Q: The target is a thioesterase from Hyphomicrobiales: MAETGRIDISEVQVAYRDIDMHGFLHSHAYLAYAEAALLQFWRHRPRVEDEPLFVVRKVECGYHRGLKLDEIARLTVRIDKIGGRSVGFNVLIEVEKELAADVEMTWMAADPESREPAPLPEEIRDWLYQFLP

The starting nanobody, numbered sequentially, is: QVQLVESGGGSAQPGGSLRLSCAVSGSTIIDLTVGWFRQAPGKQRELVARIMVEVNLINYADSVKGRFTISRDNGWNTVYLQSNSLKPEDSAVYYCNVEPAWVSLGSGYQYWGQGTQVTVSS

Modelled complex:
Amino acid sequence: MAETGRIDISEVQVAYRDIDMHGFLHSHAYLAYAEAALLQFWRHRPRVEDEPLFVVRKVECGYHRGLKLDEIARLTVRIDKIGGRSVGFNVLIEVEKELAADVEMTWMAADPESREPAPLPEEIRDWLYQFLP
Amino acid sequence: QVQLVESGGGSAQPGGSLRLSCAVSGSTIIDLTVGWFRQAPGKQRELVARIMVEVNLINYADSVKGRFTISRDNGWNTVYLQSNSLKPEDSAVYYCNVEPAWVSLGSGYQYWGQGTQVTVSS
């Protein structure tokens, strides 16, 4: 049986520098946390020669609950879809098992020099499949 | 040029504690992702804990969660691994690793320390 359903989990304790004037996490900080979690997830990918760049094509954030100073957010990286040239992520941000936000993020693969769309390397695509629901 | 110095390794009895330190020079740790990895003889190097300092994002290996805590002191430009409730299975050479926080665009330089031995007696 192929390995599927692998889970990548990170945590962040909300810091004072991320708090807005109302005592809640800045809306942009959710995106920064999600992107940081994706970068840490991405560091585990198989290494390939002539790897494409990955650039953000689309971000959509659903906000469900504010986060306060010192709360510990748990970030779960999920993969929604794997395209020929793109990867759709969904990062769930939870506090004490309550959903605070969900961040949908699409990365597009591009050639590092030309910046034209490029195919996902097969080795990376195969690795990503392990994280599909 | 980033340089790393690990310290704090040594011997412990089961259930004991050690505090590992990774002192960084050549760059502020705020600009880095700093991690602790370990390698036992004949095994692959594995992630123990990692922190992306600027955003305070932390990952732990399942085998150490609840027992080990990664932290930092920006003033001393140092990252720590507090290793509690040590088990013989934790015996390994522990390495500090840094990468620039902004490495996602295909450029991934890594720097590794020399390693510090942790030995937990059985």

A: All structures and binding effects here are model predictions, not experimental findings.

Q: How does M52P rate as a replacement in the binder?

A: Harmful, most likely. M52 in CDR2 rests against the target's A36 and L39, and the proline mutant cannot be placed with confidence. Proline may lack the reach for that hydrophobic patch, or distort the backbone. The starting design remains the incumbent.

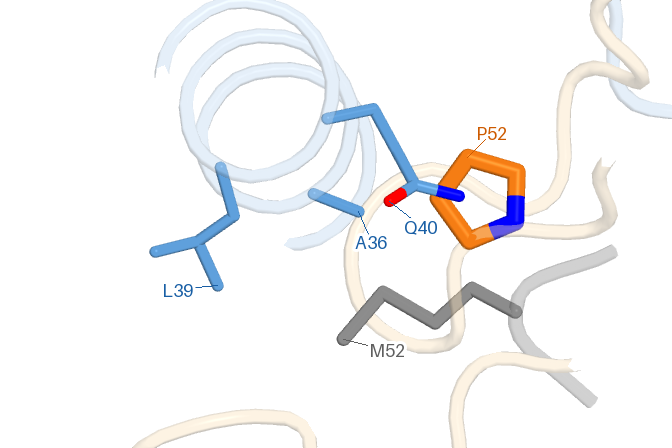
M52P near target A36, L39 and Q40, with the old side chain gray, the new one orange and target residues blue. Dashes in these pictures mark polar contacts in a single prediction; a bond that most other predictions lack is treated as absent in the text.

Q: Could I51Q, P100L and Q110S together cost the binder some grip?

A: Yes, the predicted grip loosens. I51 in CDR2 and P100 and Q110 in CDR3 only graze target Q40, R43 and R47, respectively. The mutant has no reliable pose, and no single replacement can be blamed.

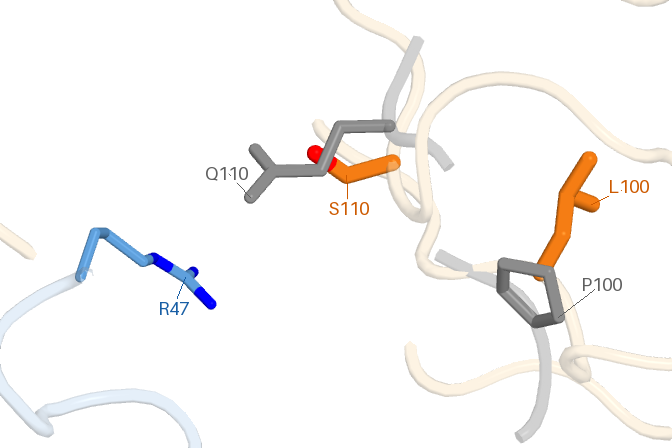
P100L and Q110S, with target R47.

Q: Which way does A101M shift affinity?

A: Downward, by prediction. A101 in CDR3 lightly touches target L39 and R43, and with methionine the binder's placement becomes uncertain. There may be too little room for a longer side chain.

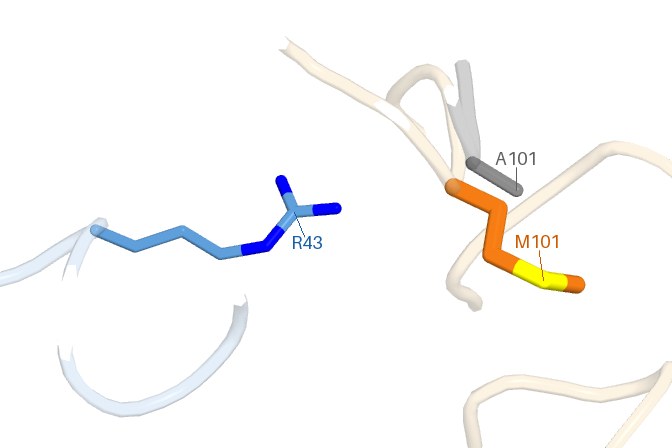
A101M beside target R43.

Q: How does N56G rate?

A: Beneficial, most likely, and it joins the incumbent. N56 in CDR2 brushes target E11, V12 and Q13; glycine still brushes the first two, while binder N59 loses its hydrogen bond to target S10. These contacts don't explain the gain, though glycine may ease the loop's turn.

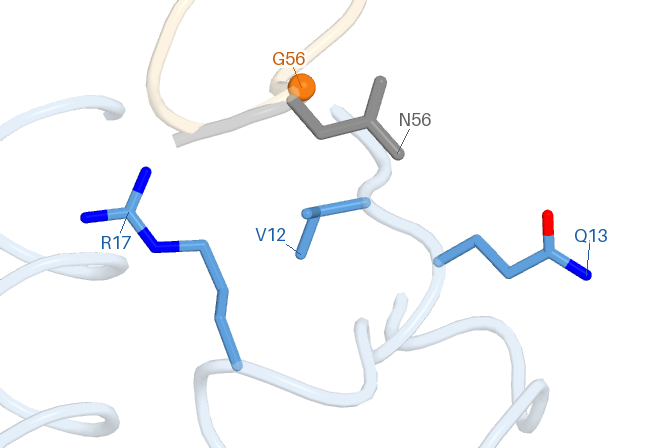
N56G near target V12, Q13 and R17.

Q: Could G106R weaken the binder's hold?

A: Yes, the modelled hold weakens, so glycine stays. G106 in CDR3 skims target R45 and E51, whereas arginine finds no lasting partner. Binder R50 also stops packing against target Q40.

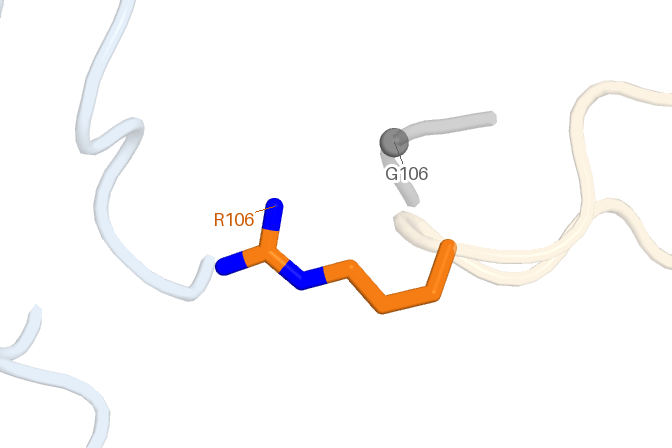
G106R, with no target residue close enough to draw.

Q: Where does S104R move affinity?

A: Upward, the model predicts, and it is carried forward. S104 in CDR3 has no consistent contact. Arginine forms a salt bridge with target E35, lies against L39, F54 and W107, and makes a backbone hydrogen bond to W42. Binder W102 also gains packing on target E35. A long stem with a charged tip appears to suit this hydrophobic patch bordered by an acid.

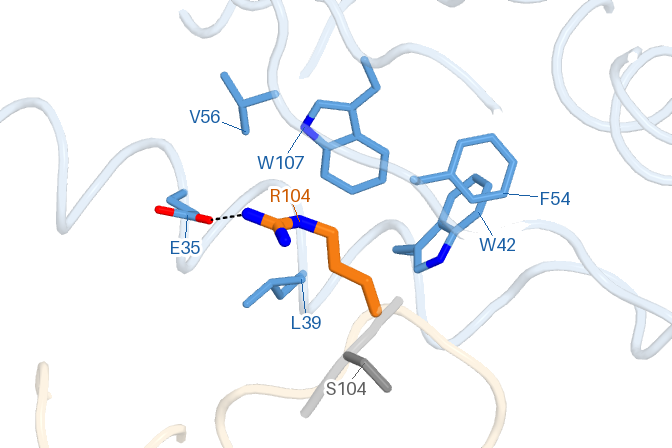
S104R among target E35, L39, W42, F54 and W107.

Q: What is the verdict on I58K?

A: Probably beneficial, and this mutant becomes the incumbent. Either residue at this CDR2 position bonds backbone to backbone with target E11, and binder N59 regains its hydrogen bond to target S10. Lysine may complement E11's charge, although no salt bridge appears.

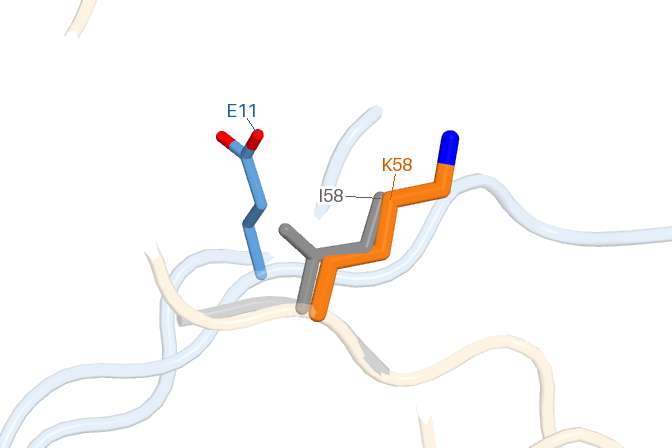
I58K beside target E11.

Q: Could R50H, N59Y and R104I together loosen the grip?

A: Yes, the predicted grip loosens greatly. In CDR2, H50 keeps arginine's hydrogen bond to target H44 but not its packing on Q40 and R43. Binder Y59 rests on target H44, giving up hydrogen bonds to I9, S10 and Q40. Binder I104 retains none of arginine's contacts. Any of these losses could contribute.

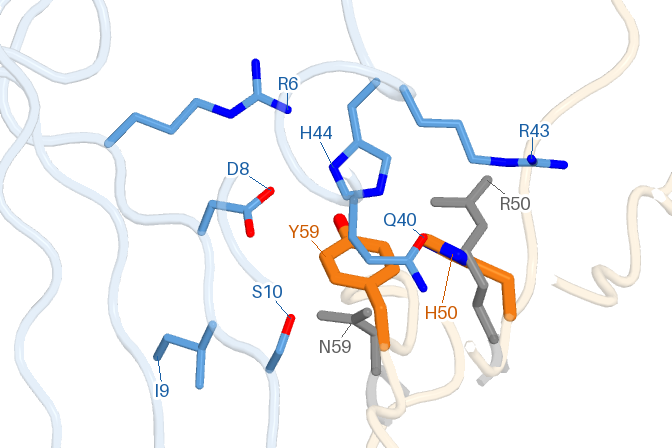
N59Y and R50H near target I9, S10, Q40, R43 and H44.

Q: Which way does R50T alone shift affinity?

A: Downward, by prediction, so it is set aside. R50 sits near the like charge of target R43, yet packs on it and Q40 and bonds to H44. Threonine offers only a hydrogen bond to Q40. Binder T33 and N59 also lose bonds to target R43 and Q40, respectively, and gains elsewhere apparently don't compensate.

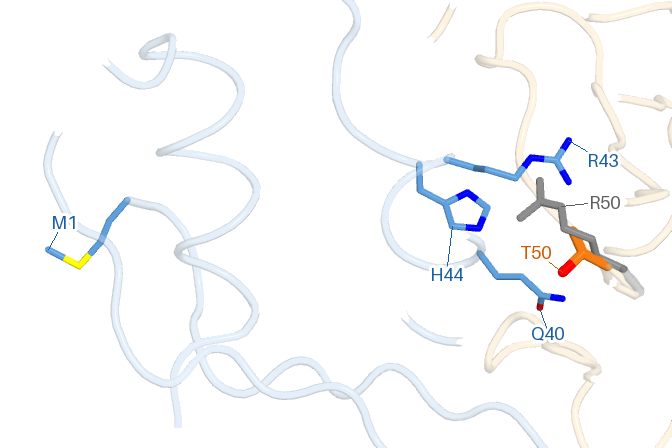
R50T near target Q40, R43 and H44.

Q: How does L57N rate?

A: Very harmful, most likely. L57 in CDR2 nestles among target S10, A36, A37, Q40 and L75, and the mutant yields no trustworthy pose. Asparagine is similar in size but polar, which suggests that this pocket needs hydrophobic packing.

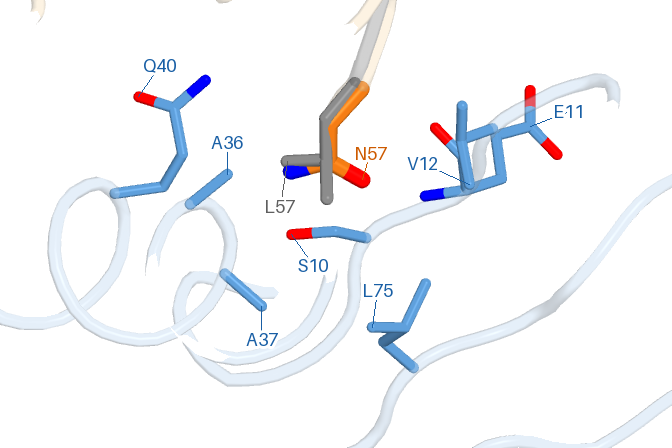
L57N among target S10, A36, A37, Q40 and L75.

Q: Could E54Y cost some grip?

A: Yes, a great deal in the model. Tyrosine keeps this CDR2 position's backbone hydrogen bond to target R17 and adds packing there. However, binder L57 loses target L75, and binder W102 loses target E35 and A36. The ring may unsettle the fit, and removing a negative charge near R17 may also hurt.

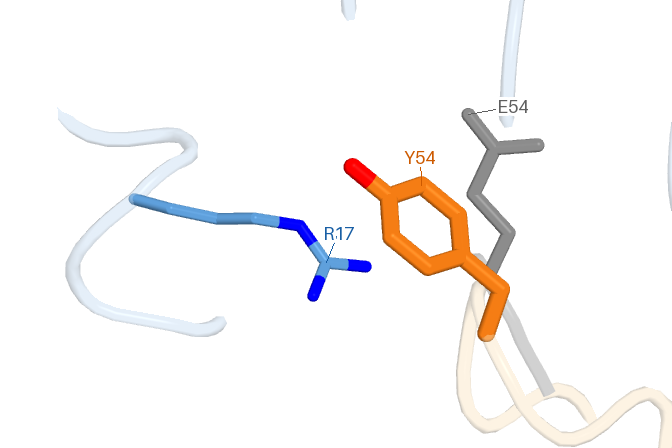
E54Y beside target R17.

Q: In which direction does L57Y move affinity?

A: Sharply downward, by prediction. Leucine's packing around target A36, A37 and L75 gives way to an uncertain placement of the binder. Tyrosine is plausibly too bulky for the pocket.

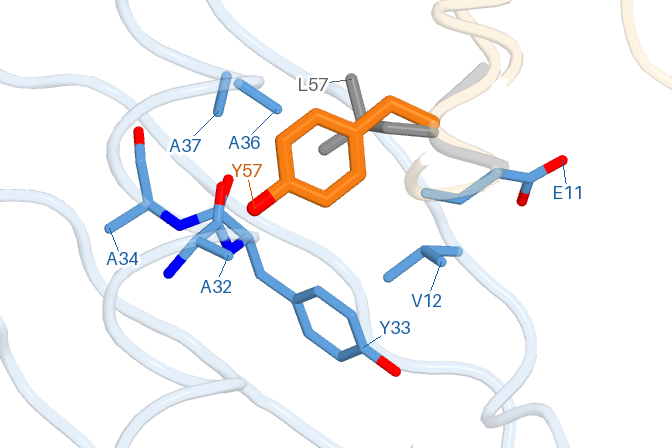
L57Y among target V12, Y33, A36 and A37.

Q: What is the verdict on E99W?

A: Harmful, most likely. E99 in CDR3 forms a salt bridge with target R43, whereas tryptophan only leans on it. Binder T33 and R50 also lose contacts with that arginine. Despite new contacts elsewhere, charge pairing seems more useful here than a large ring.

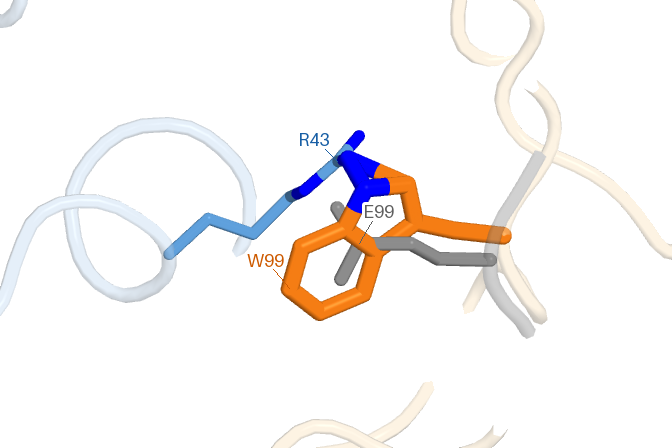
E99W beside target R43.

Q: Could V55A weaken the hold?

A: Yes, the computed hold is far weaker. V55 in CDR2 sits against target Y33 and A36, which alanine scarcely reaches. Binder L57 and N59 also lose packing on target L75 and S10, respectively, so valine's branches may help seat the whole loop.

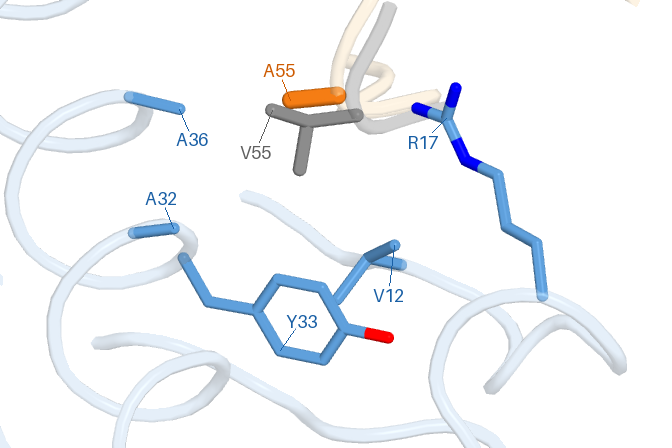
V55A near target V12, Y33 and A36.

Q: Where do N59T, R104K and L105V together take affinity?

A: Far downward, the model predicts. Binder T59 merely grazes target I9 and S10, without asparagine's hydrogen bonds. Binder K104 still packs on target L39 and W107, but loses the E35 salt bridge and F54 packing. In CDR3, V105 contacts target L53 as leucine does. The first two replacements look more suspect, but neither is isolated.

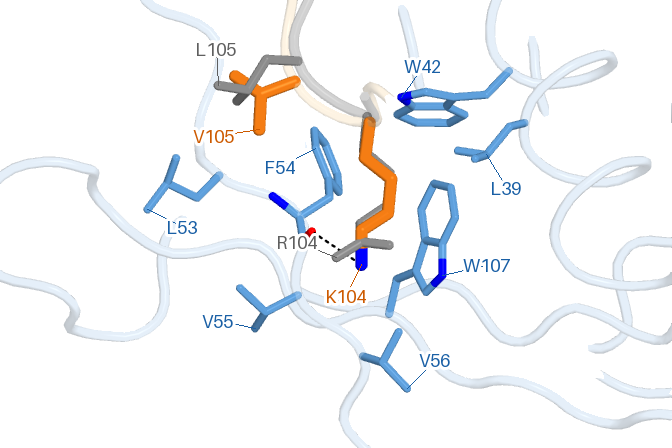
R104K and L105V near target L39, L53, F54 and W107.

Q: How do R50T, I51S and G106R rate together?

A: Beneficial, most likely, and all three enter the incumbent. Binder T50 hydrogen-bonds to target Q40 and R43, without arginine's like charge. Binder S51 brushes target Q40 as isoleucine does, while binder R106 loses a backbone bond to target E51 and only skims it and L53. Framework L47 gains packing on target R43 and H44, and binder L57 on target V12, though some hydrogen bonds disappear elsewhere.

R50T and G106R each fare worse alone, the latter in an earlier incumbent. The gain therefore seems to depend on context, and no single replacement earns the credit.

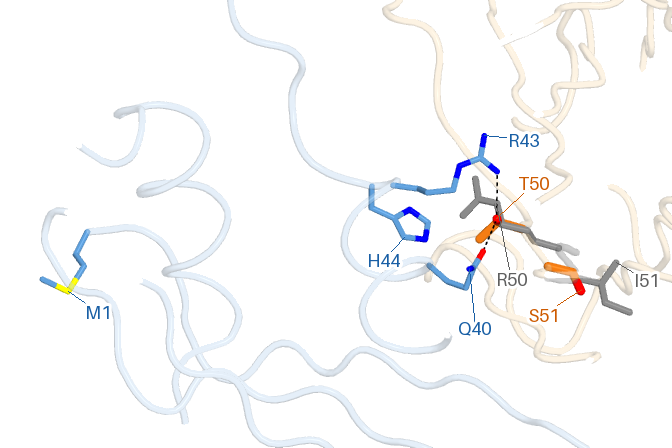
R50T and I51S near target Q40, R43 and H44.

Q: Could T33H, L57H and Q110R together cost some grip?

A: Yes, the expected loss is large. T33 in CDR1 packs on target R43, binder Q110 grazes it, and binder L57 fills its pocket. The mutant has no dependable pose. Losing leucine is a plausible cause, given the other replacements there, but all three may contribute.

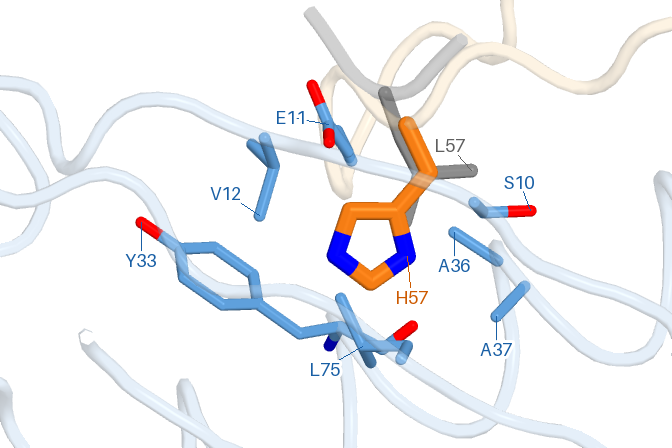
L57H among target S10, V12, A36, A37 and L75.

Q: Which way does R104T shift affinity?

A: Steeply downward, by prediction. Threonine only brushes target L53, giving up the E35 salt bridge and the packing on L39, F54 and W107. Binder L57 also loses target L75. Threonine is uncharged and presumably too short to span the site.

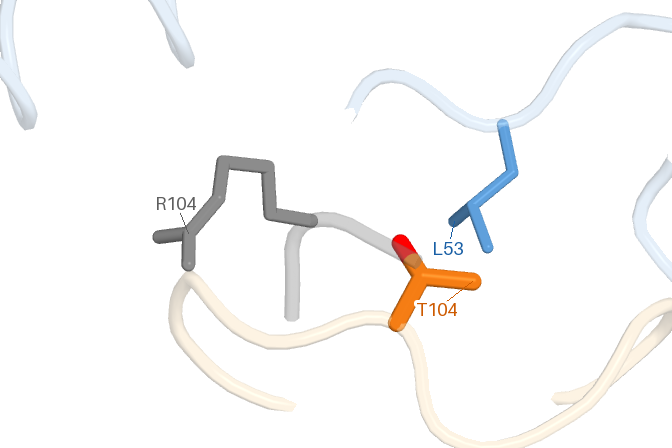
R104T near target L53.

Q: Which design is best overall?

A: The incumbent carrying R50T, I51S, N56G, I58K, S104R and G106R is predicted to bind far better than the start, with a confidently modelled interface: QVQLVESGGGSAQPGGSLRLSCAVSGSTIIDLTVGWFRQAPGKQRELVATSMVEVGLKNYADSVKGRFTISRDNGWNTVYLQSNSLKPEDSAVYYCNVEPAWVRLRSGYQYWGQGTQVTVSS

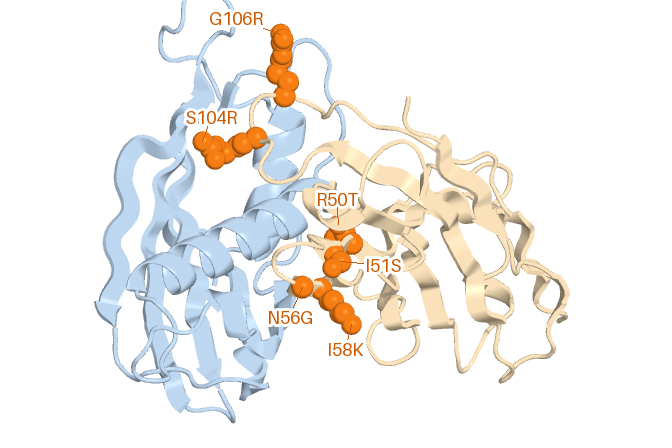
The final complex, target pale blue and binder pale orange, with side chains that differ from the start as orange spheres.

Q: What does this target want from a binder?

A: The predictions favor compact hydrophobic side chains in CDR2: L57 in the pocket around target V12, A36, A37 and L75, and binder V55 against target Y33 and A36. In CDR3 they favor arginine at 104, reaching target E35 while lying along L39, F54 and W107.

Around these anchors, they favor glutamates at binder 54 and 99, facing target R17 and R43. The best design also keeps N59 for hydrogen bonding, and benefits from G56 and K58. Threonine at 50 is favored only alongside S51 and R106.

They disfavor polar or aromatic replacements at binder 57, shorter side chains at 55 or 104, large rings in place of those glutamates, proline at 52 and methionine at 101.